# Mutating a minibinder against a Setaria italica GAF domain-containing protein

The target was a GAF domain-containing protein from Setaria italica.

Target sequence: MQDTLHARICKSVVAVSIKKNVYTEGTVVLVTPNFAYIIADSYYFRKNKDVTEVTIVLPNTKKVVLQLGRVKLFQNVACIRCFDPTPGQDSWLEELVGMDLCEQIQENDKVFTFSDNNNKKLLTPGRIILIEDKTFDHNCASDLYSCCGAPVINEAGQFVGMCTKLTDGYLTAVKAKEVAQMIDNAEKRTHTTIADTLQNLRQ

Starting binder sequence: GYDELDKALEEAIAKKSNKAERRKIADYLKKELKKKKGKKPSVMSFKIAEYIDDAADETKNSEEFRSKLRGLRFFLRRAKRSQ

All structures and effects on binding described here came from computational prediction, not from laboratory measurement.

## Helix 3 and target D41

With the starting design as the baseline, predicted affinity fell sharply after the binder mutation K47Q. In helix 3, K47 had formed a salt bridge with target D41, hydrogen-bonded to N76 and the T164 backbone, and rested against C148, T164 and K165. The variant could not be placed reliably on the target and was dropped. Glutamine, shorter and uncharged, probably could not sustain this network.

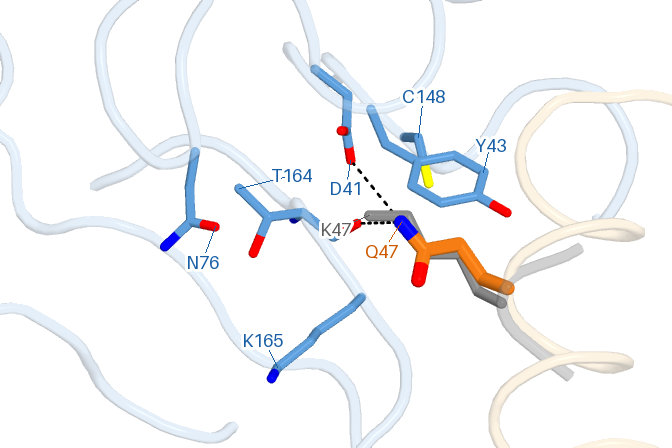
K47Q near target D41, N76 and T164, with the old side chain in gray, the new one in orange and target residues in blue. Throughout, dashed lines are the polar contacts of just the one model drawn; the text follows the consensus of the predictions, so the two can differ.

The variant combining V43A, K47A, F75D and Q83F was predicted to bind far less tightly than the baseline. No dependable complex emerged. Besides removing the lysine, it trimmed binder V43, which had lain against target D41, Y44 and C148, and put a charge where binder F75 had met target L166, G169 and L171. The terminal Q83 had only grazed the target. Lost packing plausibly contributed, but no single mutation could be blamed.

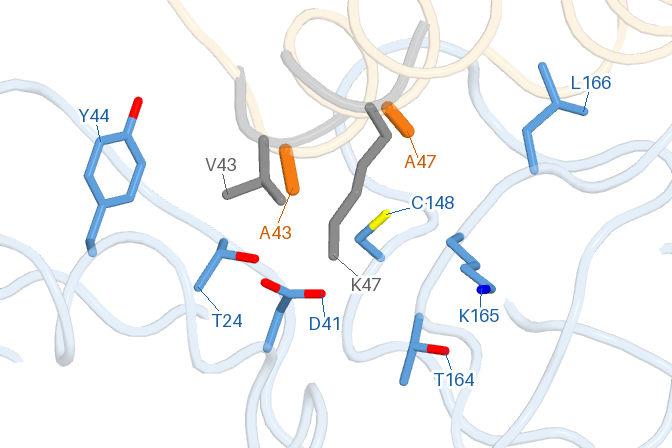
V43A and K47A, laid onto the earlier pose, near target D41, Y44 and C148.

## The target loop from A141 to C148

K37V improved predicted binding and became part of the baseline. K37, in binder helix 2, had made no lasting contact, whereas valine settled against target L144. Binder L33 and K36 also reached L144, and the K36 backbone hydrogen-bonded to target Y145. Gathering nonpolar surface around the leucine apparently outweighed the loss of binder Y2's hydrogen bond to the L144 backbone and binder K39's contact with Y145.

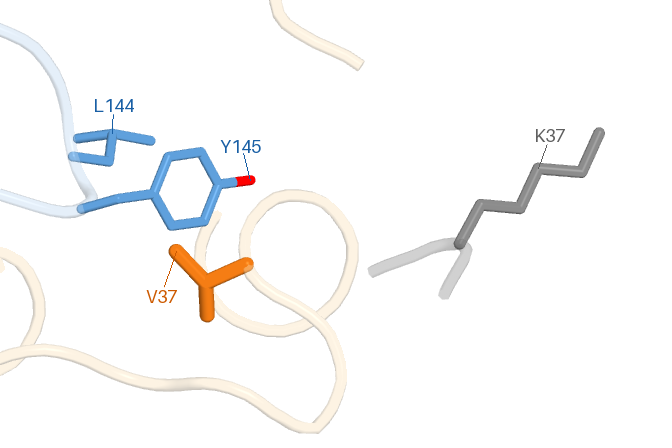
K37V beside target L144 and Y145, with the old binder laid onto the new pose.

In terms of predicted binding, S82Y made the binder superior to the baseline, and it was kept. The small serine in helix 4 had scarcely reached the target. Tyrosine lay against target T124 and A141 and hydrogen-bonded through its backbone to N117, while binder R78 gained contact with A141. The ring likely covered surface that serine had left open.

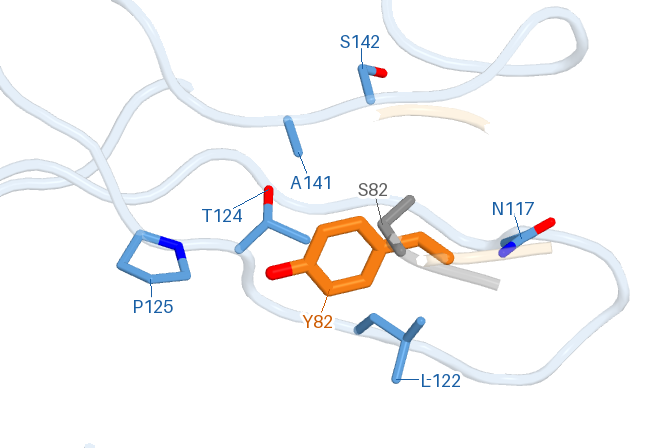
S82Y among target N117, T124 and A141.

For M44L, the prediction was essentially flat, so methionine stayed. Leucine at this helix 3 position kept the contacts with target C147 and C148 but gave up L144. Binder V37 also lost contact with target Y145, and binder K47 with C148. A nonpolar side chain of similar size seemed sufficient here.

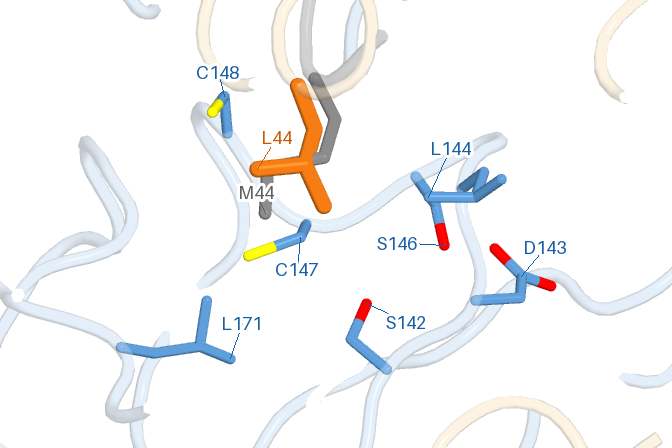
M44L beside target L144, C147 and C148.

Predicted affinity dropped far below the baseline after G71I, L76E, R78K and Y82R were made together in helix 4. G71 had skirted target D168 and G169, and binder L76 had touched target L144. Binder R78 had hydrogen-bonded to the target N139 backbone, and binder Y82 had covered T124 and A141. The variant had no reliable bound structure and was discarded. Added bulk, a charge beside L144 and loss of the ring were all possible causes.

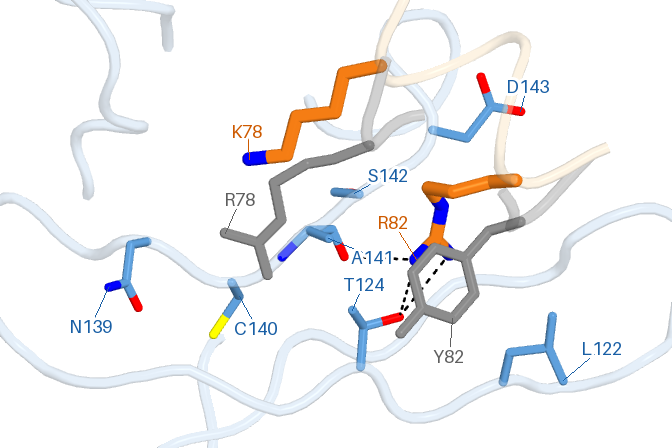
Y82R and R78K near target T124, N139 and A141.

## Helix 3 and the target tyrosines

The variant carrying V43I, M44F and Y51K was expected to bind much less tightly than the baseline, which was retained. Binder V43 had nestled among target D41, Y43, Y44 and C148, with binder M44 against L144, C147 and C148. Binder Y51 had lain along target L166, T167 and D168. The larger side chains may have crowded the interface, or lysine may have replaced the ring poorly, but no trustworthy complex was obtained.

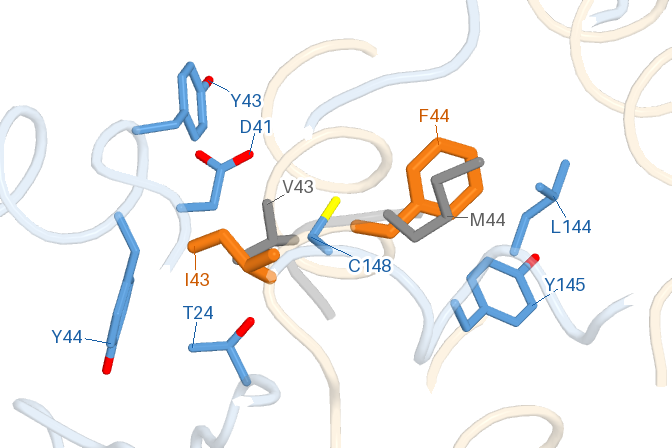
V43I and M44F near target Y43, Y44, L144 and C148.

Together, K40R, F46D and K47Y improved predicted binding, and all three were carried forward. Y47 exchanged the lysine's salt bridge for hydrogen bonds to target D41, R46, N76 and T164, with its ring against Y43, C148 and K165. Position 47 therefore did not require a positive charge in this setting, and reach and hydrogen bonding seemed more important.

In the binder's loop, K40 had only brushed target Y145, whereas R40 leaned on it and hydrogen-bonded to N117. Binder D46 kept the phenylalanine's contacts with target Y43 and Y44 and added a hydrogen bond to Y44, as did the binder's S42 backbone. The gain could not be assigned to any one mutation.

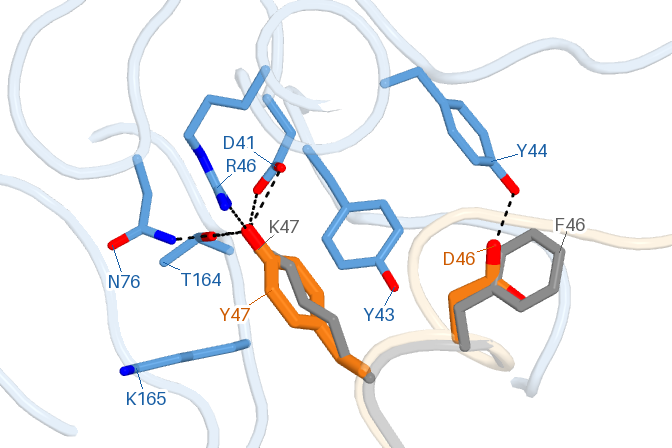
K47Y and F46D among target D41, Y43, Y44, R46 and N76.

V43S left the binder inferior to the baseline in modelled binding and was not kept. Serine still touched target Y43, Y44 and C148, and its backbone hydrogen-bonded to Y44, but valine's contacts with T24 and D41 disappeared. New contacts elsewhere did not compensate, suggesting that this site favored a snug nonpolar fit.

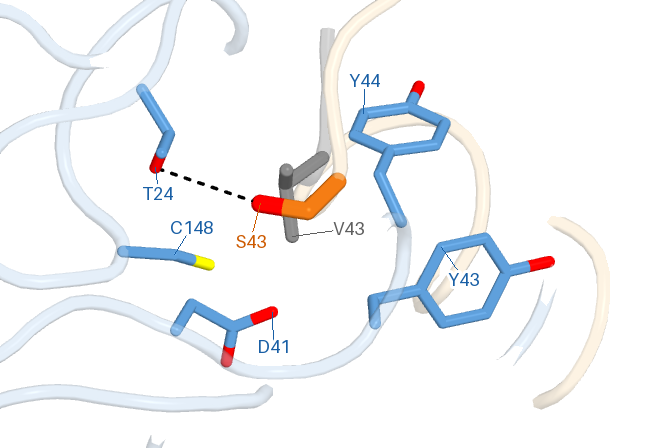
V43S among target T24, D41, Y44 and C148.

## The ends of the helix 3 and helix 4 contact surfaces

The call for A79V was roughly unchanged predicted binding, and alanine remained. Valine turned glancing contacts with target S142 and D143 into closer packing, while binder R78 and Y82 gained contact with target N139 and P125, respectively. However, binder K36 and L76 both lost contact with target L144, so the changes may have cancelled out.

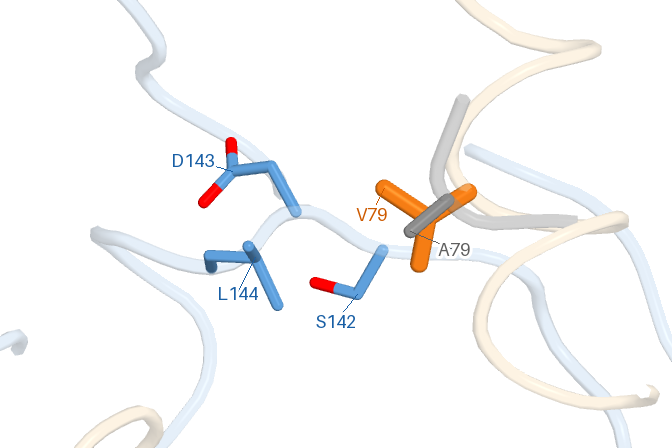
A79V beside target S142, D143 and L144.

Predicted affinity stayed near the baseline following E50D, which was not adopted. Both acidic side chains touched target Y43 and hydrogen-bonded to it from helix 3, so the extra length of glutamate appeared unnecessary.

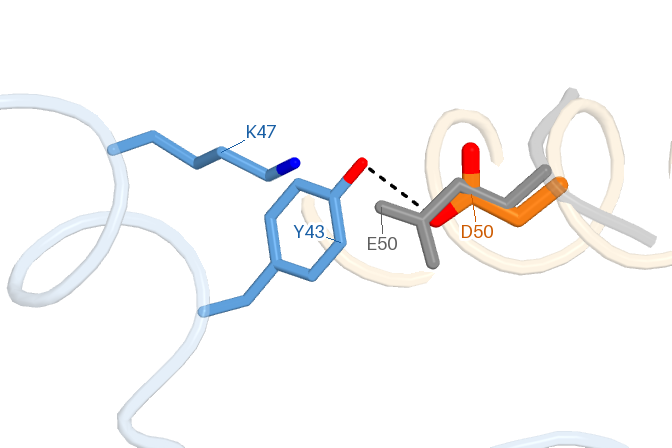
E50D beside target Y43 and target K47.

The Y82F variant was computed to bind about as tightly as the baseline, and tyrosine was retained. Phenylalanine kept target T124 and traded A141 for S115, L122 and D143, while binder L76 lost contact with target L144. This suggested that the earlier benefit at position 82 came from the ring rather than its hydroxyl group.

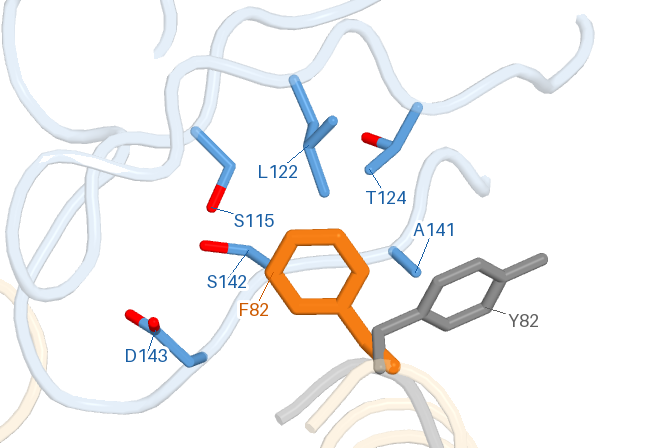
Y82F among target S115, L122, T124 and D143.

## The surface around target C148

In predicted binding, V43W, E50L and Q83D together made the binder far inferior to the baseline, and they were discarded. No convincing bound arrangement was found. Tryptophan was probably too large for valine's place among target T24, D41, Y43, Y44 and C148. However, leucine also removed the group that had hydrogen-bonded to target Y43, and aspartate added a charge where Q83 had skimmed target K120, so the cause remained unresolved.

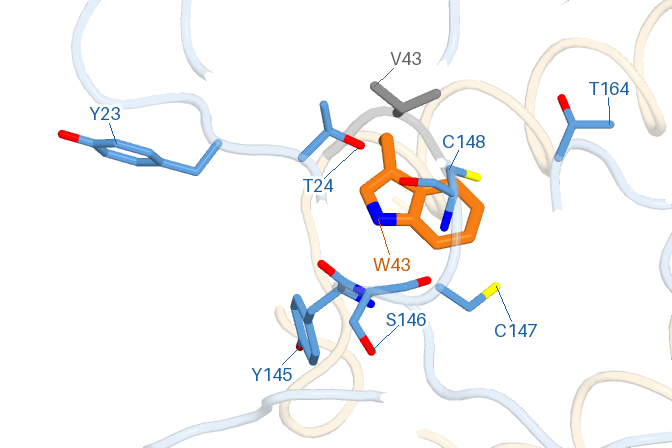
V43W, laid onto the earlier pose, near target Y23, T24 and C148.

For Y47H, predicted binding was down, and tyrosine stayed. Histidine preserved the hydrogen bond to target D41 and the contacts with Y43 and K165, but lost the hydrogen bonds to R46, N76 and T164 and the packing against C148. Like glutamine, it was probably too short to span the site.

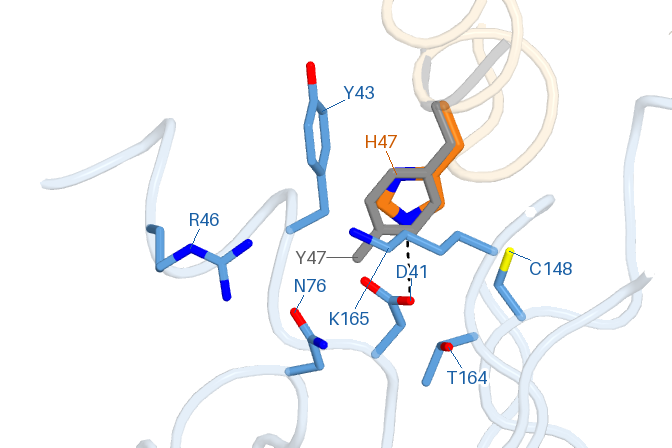
Y47H among target D41, R46, N76 and T164.

## The patch around target L144 and L171

Predicted affinity rose above the baseline after L33F, M44L, E50D and F75Y, and all four were kept. In helix 2, F33 rested against target L144, which leucine had hardly reached. In helix 4, Y75 preserved packing against target L166 and L171, added A141 and G169, and hydrogen-bonded to the S142 backbone. Binder L44 added contact with target C147, and binder D50 maintained the bond to target Y43.

Elsewhere, target D143 gained a hydrogen bond from binder Y2 and a salt bridge from binder K36, while binder R40 hydrogen-bonded to target N118. Since M44L and E50D had each been neutral alone, the new aromatic side chains were the likelier contributors, although neither was tested separately.

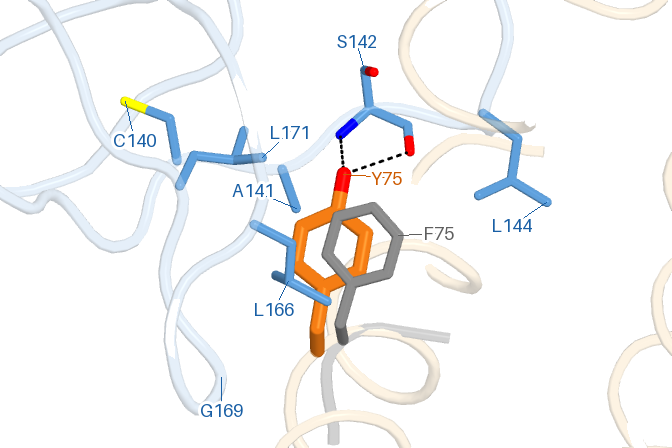
F75Y among target A141, S142, L166 and L171.

## The whole interface

This last variant was the best overall, with a confidently modelled interface and far better predicted binding than the start. It carried L33F, K37V, K40R, M44L, F46D, K47Y, E50D, F75Y and S82Y.

Final binder sequence: GYDELDKALEEAIAKKSNKAERRKIADYLKKEFKKKVGKRPSVLSDYIADYIDDAADETKNSEEFRSKLRGLRFYLRRAKRYQ

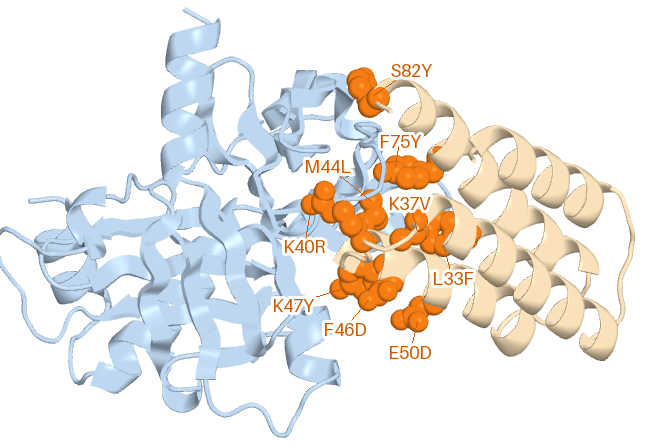
The final complex, with the target in pale blue, the binder in pale orange and side chains that differ from the start as orange spheres.

In binder helix 3, the predictions favored a compact nonpolar valine at 43 and a long hydrogen-bonding side chain at 47, where tyrosine reached target D41, R46 and N76. Methionine or leucine suited 44, and either acidic residue suited 50. On the flanking helices, they favored valine at 37 near target L144 and Y145, and an aromatic ring at 82 against target T124. Binder F33, R40, D46, Y47 and Y75 entered only in combinations, while binder Y51 lay against target L166 in both the first and final designs.

The predictions disfavored serine at 43 and the shorter glutamine or histidine at 47. Less certainly, because these mutations came in groups, they argued against extra bulk at 43 and 44 and against charged replacements for the packing residues at 51, 75, 76 and 82.